# Changing an antibody against thioredoxin, step by step

The target is thioredoxin, a small redox protein with a pair of cysteines in its active site. The antibody binds around those cysteines, where loops and neighboring helices present both hydrophobic and charged side chains.

Target sequence: MALEITDATFDEVVLKSDKPVVVDFWAAWCGPCRMVGPIIEEVSAEYDGKAVVGKVDVDANQEFAAKYGVRNIPTVLVFKNGEIVNRQVGVSPKKVYTDAIDAVL

Starting antibody, heavy and light variable domains: VH: QVQLQQPGAELVKPGTSMKLSCKASGYTFTNFFMHWVKQRPGQGLEWIGMIFAILDYIKYNENFKSKATLTVDKSSSTAYMQFSSLTSEDSAVYYCVREMEYKINSDDSTDYWGQGTTLTVSS VL: DIVLTQSPASLAVSLGQRATISCRASESLSDYGSKALHWYQQKPGQPPKLLIFRASIRNSGIPVRFSGSGSRTDFTLTINPVEADDVATYYCHQDLDLPWTFGSGTKLEIK

Computed backbone of the complex, before any changes:
């Protein structure tokens, strides 16, 4: 199940993780973001124990969308060892996200 | 720039089927949802459904599920709406609409509407 | 389905005066979901033209005399001052949830 990530928890959950972290930047008013949500939940279930999967609501949490230049949503970022290793703007097939995780396992 | 090209008018008889086209250009066709909207003369706007080519995802308004079939041809960047068994109630203008970009900060919008196809079903 | 109720259905306004059009949602769009409320202008023979998006943001090229406000269930489009070019039908629209829905429209006329 994808985690809720906030400005307060981002550093610990994402940047300090010893696993790859998939971060879905979304908003309630973003129709396409609702398509990414179910895909990300599937990825979360498949990679339980191997990768961290979380979501950032950009209306409530603005710091890290700004820091990483996330201007369009949905945007999915994949982190490894505190660094961005993949960026997907818009809705992508599940395989795009799982390939990105696999590349850094 | 972004263009959605639709035929201007179609005249058909009741009971026939018909396929309306919406040819997209000026953007990456598969990256955006395509919507279809019906407007009967002098009346409001009614959402028919949407299609997203990358995921082969289609969602219909329940009122149109048995009336319309949405498809795409990715190689020609064209969206289609096919009607089953036309009636006079299907006479309307039909728009294809590319969904807008969703930006975090305030900015200008980039939704795009076709010029519409006027469908007349005449007995 | 989120039903949008527009009022009035028609409105006659003198040139130079204020026109106010309201749109009420059948359920609260919440604070953030209110950014899924939009206003369109439509003239005969043309597709709808986006005026205001995310409740209050004027689209590029839209004159400052158009403004939008409101949140949750109650939204307003204001045209001030009304000019002859504003004769059209105006629709509110939500894309928060599917199906997309539109208000029934408000026809603006000059009296």
């Amino acid at each position: 199940m994808a985690l809720e990530i906030t400005d307060a928890t981002f550093d610990e959950v994402v940047l300090k993780s010893d696993k790859p972290v998939v971060v879905d930047f979304w908003a309630a008013w973003c129709g396409p973001c609702r398509m990414v949500g179910p895909i990300i939940e599937e990825v979360s279930a498949e990679y339980d124990g191997k990768a961290v999967v979380g979501k950032v609501d950009v209306d409530a949490n603005q710091e890290f969308a700004a820091k990483y230049g996330v201007r369009n949503i949905p945007t999915v970022l994949v982190f490894k060892n505190g660094e961005i290793v993949n960026r997907q703007v818009g809705v992508s097939p599940k395989k795009v996200y799982t390939d990105a995780i696999d590349a850094v396992l | 720039q972004v263009q959605l090209q639709q035929p201007g008018a179609e005249l058909v008889k009741p009971g026939t089927s018909m396929k309306l086209s919406c040819k997209a250009s000026g953007y990456t066709f598969t990256n955006f949802f395509m919507h279809w909207v019906k407007q009967r003369p002098g009346q409001g706007l009614e959402w028919i459904g949407m299609i997203f080519a990358i995921l082969d995802y289609i969602k219909y308004n329940e009122n149109f599920k048995s009336k319309a079939t949405l498809t795409v041809d990715k190689s020609s960047s064209t969206a289609y709406m096919q009607f089953s068994s036309l009636t006079s109630e299907d006479s309307a203008v039909y728009y294809c609409v590319r969904e807008m970009e969703y930006k975090i900060n305030s900015d200008d919008s980039t939704d795009y509407w076709g010029q519409g196809t006027t469908l007349t079903v005449s007995s | 389905d989120i039903v949008l109720t527009q009022s009035p259905a028609s409105l006659a306004v003198s040139l130079g005066q204020r026109a106010t059009i309201s749109c009420r949602a059948s359920e609260s769009l919440s604070d953030y979901g209110s950014k899924a409320l939009h206003w369109y202008q439509q003239k005969p023979g043309q597709p709808p033209k986006l005026l205001i998006f995310r409740a209050s943001i004027r689209n590029s090229g839209i004159p400052v005399r158009f403004s939008g406000s409101g949140s949750r269930t109650d939204f307003t489009l204001t045209i001030n001052p009304v000019e002859a070019d504003d004769v059209a039908t105006y629709y509110c629209h939500q894309d928060l949830d599917l199906p997309w829905t539109f208000g029934s429209g408000t026809k603006l006329e000059i009296k």

Residues are numbered sequentially along each chain, not by an antibody scheme. All structures and effects here are computed rather than measured, and real binding may differ. Each step is compared with the baseline, the best design up to that point.

## Step 1: heavy I104D and light D97G

Heavy I104, in CDR-H3, rests against target V58, V70, R71 and I73 and forms a backbone hydrogen bond with R71. Light D97, in CDR-L3, only grazes target R34.

Together, the changes are predicted to destabilize the complex severely, and both are dropped. The variant cannot be placed reliably. Burying aspartate in a hydrophobic patch is a plausible cause, though the glycine may contribute.

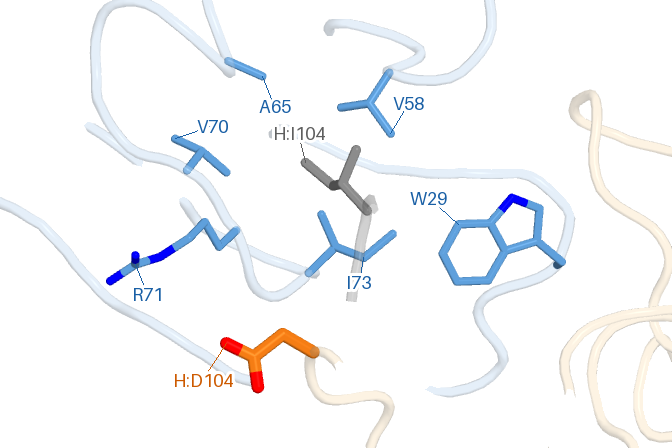
Heavy I104D, laid onto the earlier pose near target V58, V70, R71 and I73, with the old side chain gray, the new one orange and target residues blue. Throughout, dashed lines are the polar contacts of just the one model drawn; the text follows the consensus of the predictions, so the two can differ.

## Step 2: light Y32K

Light Y32, in CDR-L1, lies against target D59. With lysine there, predicted affinity falls, so tyrosine stays.

Despite its complementary charge, the lysine hardly reaches D59. Light K35 also loses its salt bridge to D59, and both it and light A36 leave target W29. The ring may help position this loop.

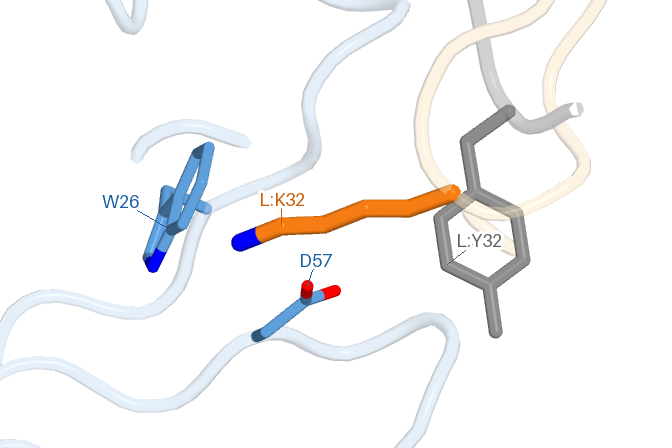
Light Y32K near target W26 and D57, with the old binder laid onto the new pose.

## Step 3: light L96E

Light L96, in CDR-L3, hydrogen-bonds through its backbone to target R34. Glutamate brings a steep fall in predicted affinity and is discarded.

The backbone bond survives, but no salt bridge forms. Other contacts shuffle, with heavy Y102 losing its packing against target I73 and light A36 leaving target W29. These shifts do not clearly explain so large a loss.

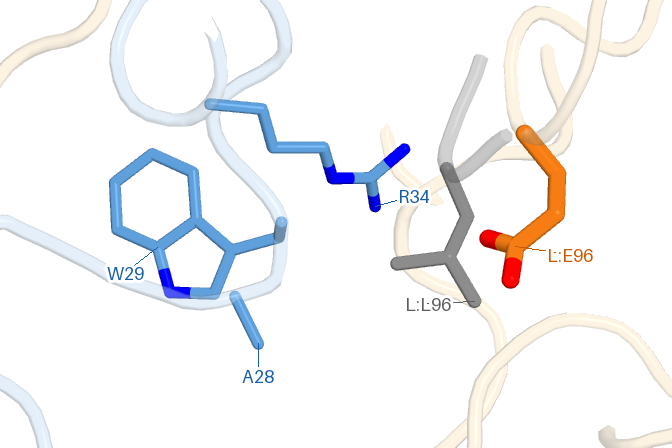
Light L96E beside target A28, W29 and R34.

## Step 4: heavy E99F

Heavy E99, in CDR-H3, touches target P32. Phenylalanine is predicted to destabilize the complex greatly, leaving the baseline as it is.

No dependable binding pose emerges. Aromatic rings often stack well on proline, but this one may lack room.

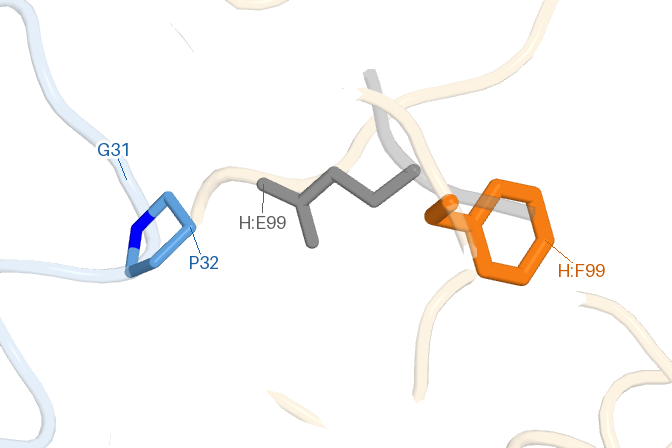
Heavy E99F beside target G31 and P32.

## Step 5: heavy F33I

Heavy F33, in CDR-H1, sits against target P32 and M35. With isoleucine, predicted affinity rises, and the variant becomes the baseline.

Isoleucine itself only brushes those residues, but CDR-H2 settles differently: heavy F52 and L55 reach target M35, and heavy I54 reaches target V91. Some contacts with target P32, I73 and P93 lapse. A smaller hydrophobic side chain probably lets its neighbors fit better.

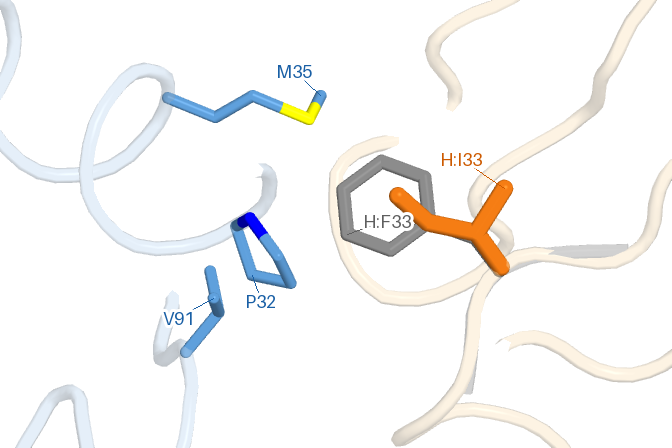
Heavy F33I with target P32, M35 and V91.

## Step 6: heavy L55Y and light G33D

Heavy L55, in CDR-H2, contacts target M35, I39 and V91, while light G33, in CDR-L1, skims target W29 and D59.

Predicted affinity falls sharply, and neither change is kept. The pose becomes uncertain. Tyrosine could crowd the hydrophobic patch, or aspartate could repel D59, and this pairing cannot separate the two.

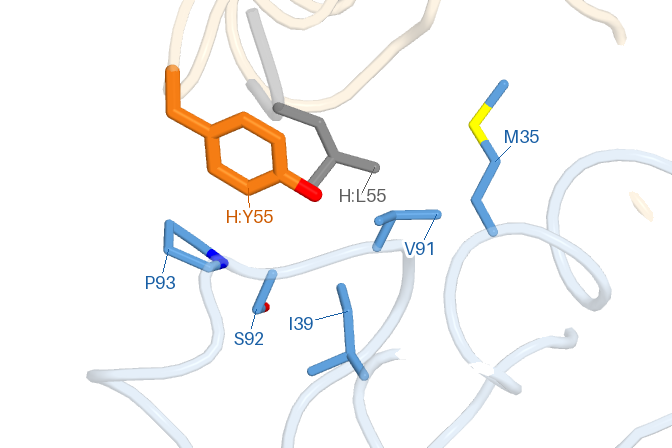
Heavy L55Y near target M35, I39, V91 and P93.

## Step 7: light W100Y

Light W100, in CDR-L3, has no consistent contact with the target. Tyrosine is predicted to stabilize the complex and joins the baseline.

The new residue hydrogen-bonds to target R34, although light L96 loses its backbone bond there and heavy L55 leaves target M35. The gain likely comes from the hydroxyl, which can accept a hydrogen bond from arginine as tryptophan's ring nitrogen cannot.

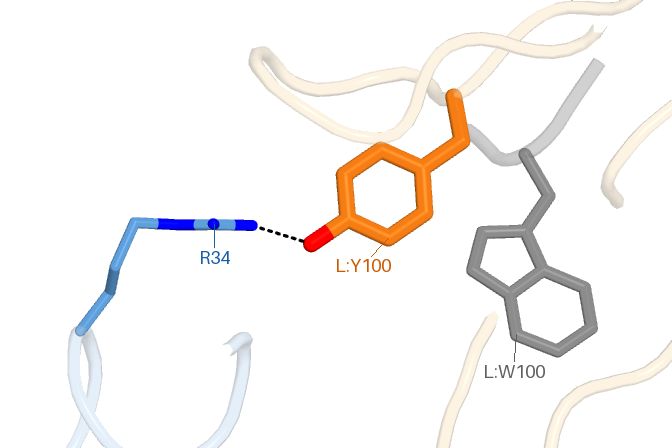
Light W100Y beside target R34.

## Step 8: heavy K103Q and light R54Y

Heavy K103, in CDR-H3, holds a positive charge close to target R71. Light R54, in CDR-L2, lies against target W29 and, in this baseline, forms a salt bridge with target D59.

Predicted affinity is essentially unchanged, so the pair is not adopted. Glutamine removes the like charge and hydrogen-bonds to target N72. Tyrosine retains the W29 contact, while light K35 takes over the salt bridge. Gains and losses may cancel.

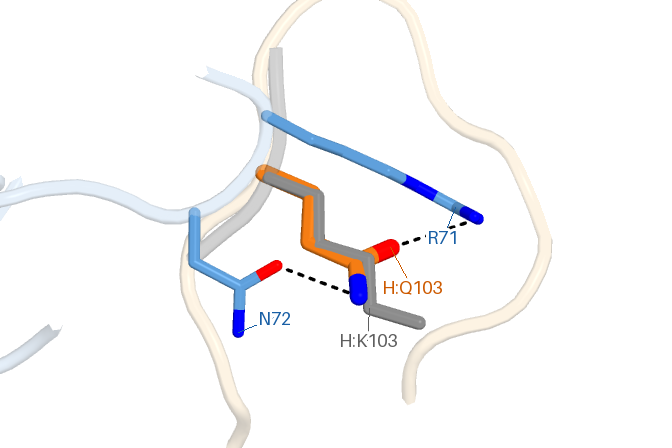
Heavy K103Q beside target R71 and N72.

## Step 9: heavy Y102M and light S34Y

Heavy Y102, in CDR-H3, nestles against target W29, C30 and P32 and shares a backbone hydrogen bond with target I73. Light S34, in CDR-L1, makes glancing contact with target A28 and W29.

The combination is predicted to destabilize the complex strongly and is set aside. Yet methionine preserves the old contacts, and the new tyrosine presses against A28 and W29. Light D95 does lose a backbone bond to target R34. A flexible chain may fill the site less well than a ring, but either change could be responsible.

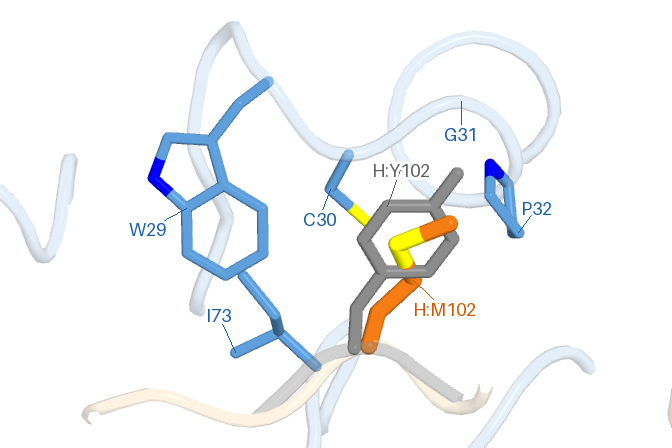
Heavy Y102M among target W29, C30, P32 and I73.

## Step 10: heavy F52L and light D95T

Heavy F52, in CDR-H2, contacts target M35 and V91. Light D95, in CDR-L3, binds target R34 through its backbone.

Predicted affinity rises, and both changes are carried forward. Each new residue keeps its predecessor's contacts. Light Y32 now meets target D59 and A60, and light K35 meets target W29, while heavy I104 packs less against target R71. The antibody may be seated better overall, though neither change can be credited alone.

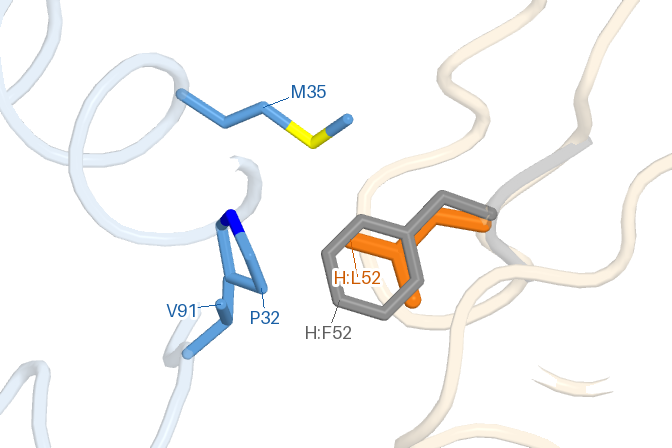
Heavy F52L with target P32, M35 and V91.

## Step 11: heavy I33K

In the current baseline, heavy I33 rests against target P32 and M35. Lysine causes a large fall in predicted affinity, so isoleucine remains.

The lysine touches M35 but not P32. Heavy M50 loses M35, and light Y32 loses target D59 and A60. Given step 5, this position seems to suit a compact hydrophobic residue better than either a ring or a charge.

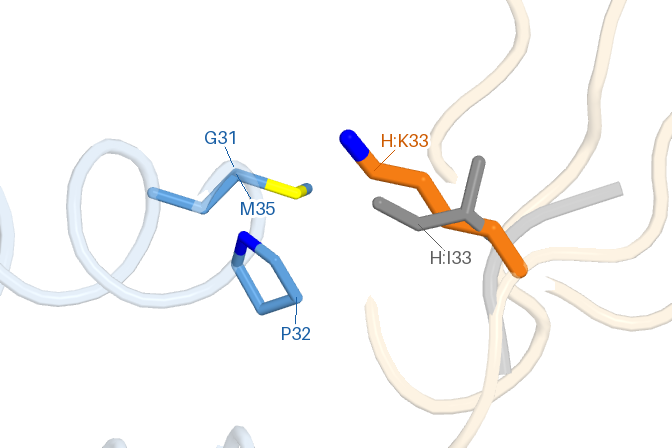
Heavy I33K beside target G31, P32 and M35.

## Step 12: heavy Y57E and light R54S

Heavy Y57, in CDR-H2, covers target M35, and light R54 lies against target W29. The two changes are predicted to destabilize the complex and are not retained.

Glutamate scarcely meets M35, and serine has no lasting target contact. Each probably uncovers hydrophobic surface, in unknown shares. Position 54 may need size more than charge, since tyrosine there kept the W29 contact in step 8.

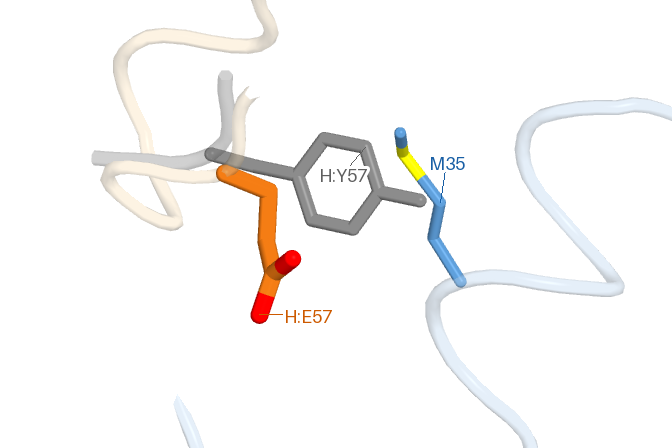
Heavy Y57E beside target M35.

## Step 13: heavy L52K

Heavy L52 bridges target M35 and V91. With lysine, predicted affinity falls a long way, and the baseline stands.

Lysine stays against V91 and hydrogen-bonds to its backbone, but gives up M35. Heavy I54 also leaves V91, and light Y32 leaves target D59 and A60. The new bond probably cannot repay the cost of putting a charge on this hydrophobic surface.

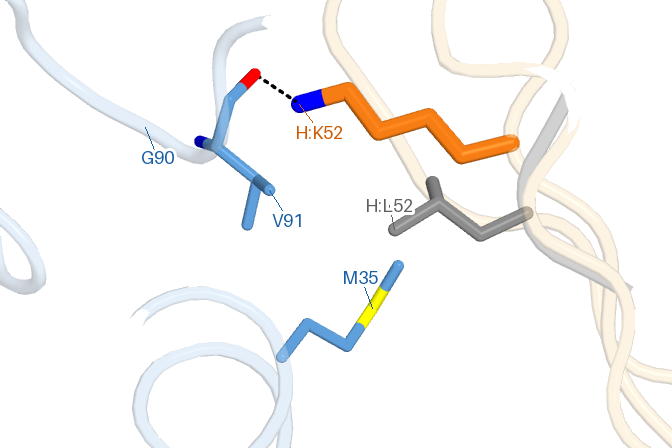
Heavy L52K near target M35, G90 and V91.

## Step 14: light L96Y

Light L96 again has its backbone bond to target R34 in this baseline. Tyrosine is predicted to destabilize the complex, so leucine is retained.

The bond disappears, and light Y32 and A36 lose their target contacts too. As glutamate also fared poorly, leucine may help shape the light-chain loops even though it binds through its backbone.

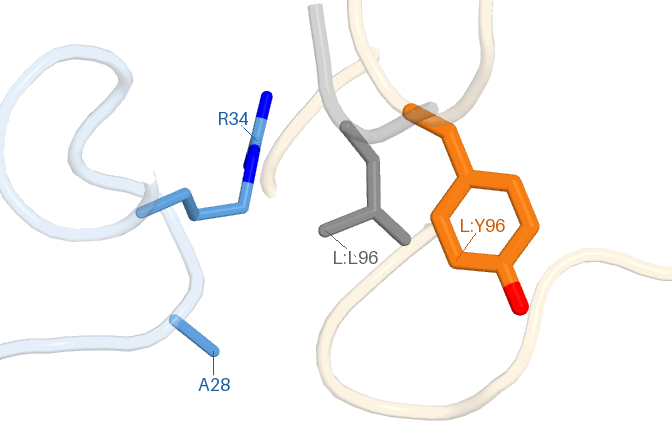
Light L96Y near target A28 and R34.

## Step 15: heavy M50I

Heavy M50, in CDR-H2, touches target M35. Isoleucine leaves predicted affinity about level, and methionine stays.

The shorter side chain only just reaches M35, suggesting that close contact from this position adds little.

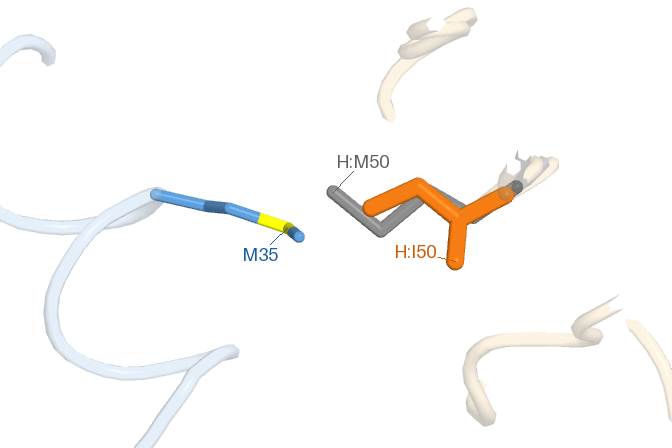
Heavy M50I beside target M35.

## Step 16: heavy L52T

This change returns to heavy L52, which spans target M35 and V91. Threonine is predicted to destabilize the complex severely and is rejected.

It holds M35 but loses V91, and heavy M50 slips off M35. Phenylalanine and leucine reach both target residues, whereas lysine and threonine each reach one, so a hydrophobic side chain of sufficient length seems necessary.

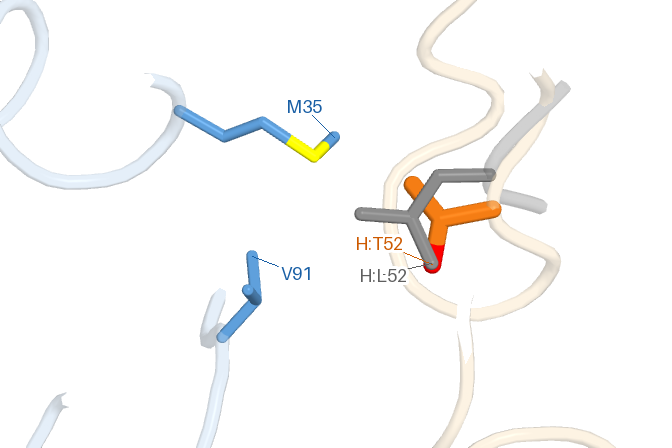
Heavy L52T with target M35 and V91.

## Step 17: light K35L

Light K35, in CDR-L1, lies along target W29 and forms a salt bridge with target D59. Predicted affinity falls with leucine, and lysine is kept.

Leucine makes no stable target contact, and light Y32 and A36 lose theirs, although light F53 reaches W29. Lysine likely fits because it offers both a hydrocarbon stem for the ring and a charged tip for the aspartate.

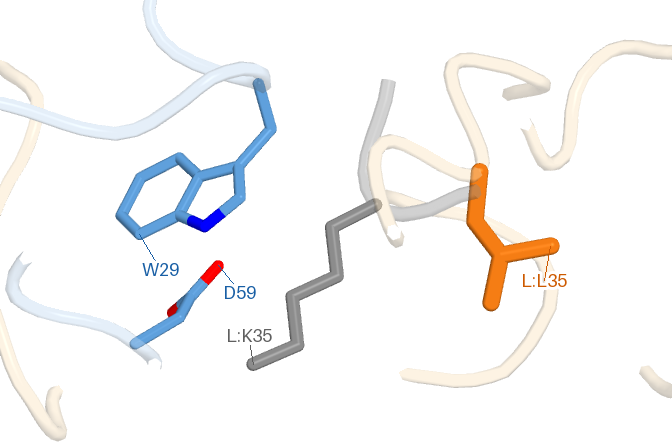
Light K35L near target W29 and D59.

## The resulting design

The best design is the baseline from step 10, carrying heavy F33I and F52L with light D95T and W100Y. Its predicted affinity is far above the starting antibody's, and its interface is modelled with confidence.

Final sequences: VH: QVQLQQPGAELVKPGTSMKLSCKASGYTFTNFIMHWVKQRPGQGLEWIGMILAILDYIKYNENFKSKATLTVDKSSSTAYMQFSSLTSEDSAVYYCVREMEYKINSDDSTDYWGQGTTLTVSS VL: DIVLTQSPASLAVSLGQRATISCRASESLSDYGSKALHWYQQKPGQPPKLLIFRASIRNSGIPVRFSGSGSRTDFTLTINPVEADDVATYYCHQTLDLPYTFGSGTKLEIK

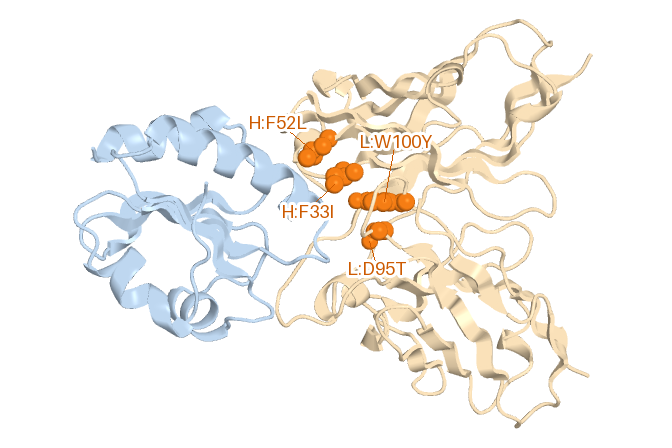
The final complex, with the target pale blue, the antibody pale orange and side chains that differ from the start as orange spheres.

## What thioredoxin wants from a binder

Over target P32, M35, I39, V91 and P93, the predictions favor a hydrophobic surface of well-matched sizes: compact isoleucine at heavy 33 and leucine at heavy 52, supported by heavy I54, L55 and Y57. Heavy 50 tolerates methionine or isoleucine.

In CDR-H3, they favor retaining heavy Y102 against target W29, C30 and P32, and heavy I104 against target V58, V70 and I73, each with its backbone hydrogen bond. Both were changed only in pairs, so their individual importance is inferred.

On the light chain, the preferred arrangement has K35 pairing with target D59, Y32 alongside it, and a long or aromatic residue at 54 against target W29. Target R34 is met by hydrogen bonds from light Y100 and the backbones of light T95 and L96.

The predictions disfavor charges on the hydrophobic patches, a short polar residue at heavy 52, a bulky ring at heavy 99, and glutamate or tyrosine at light 96. A nearby opposite charge is not enough to justify a change: neither light Y32K nor light L96E forms the salt bridge it seems to offer.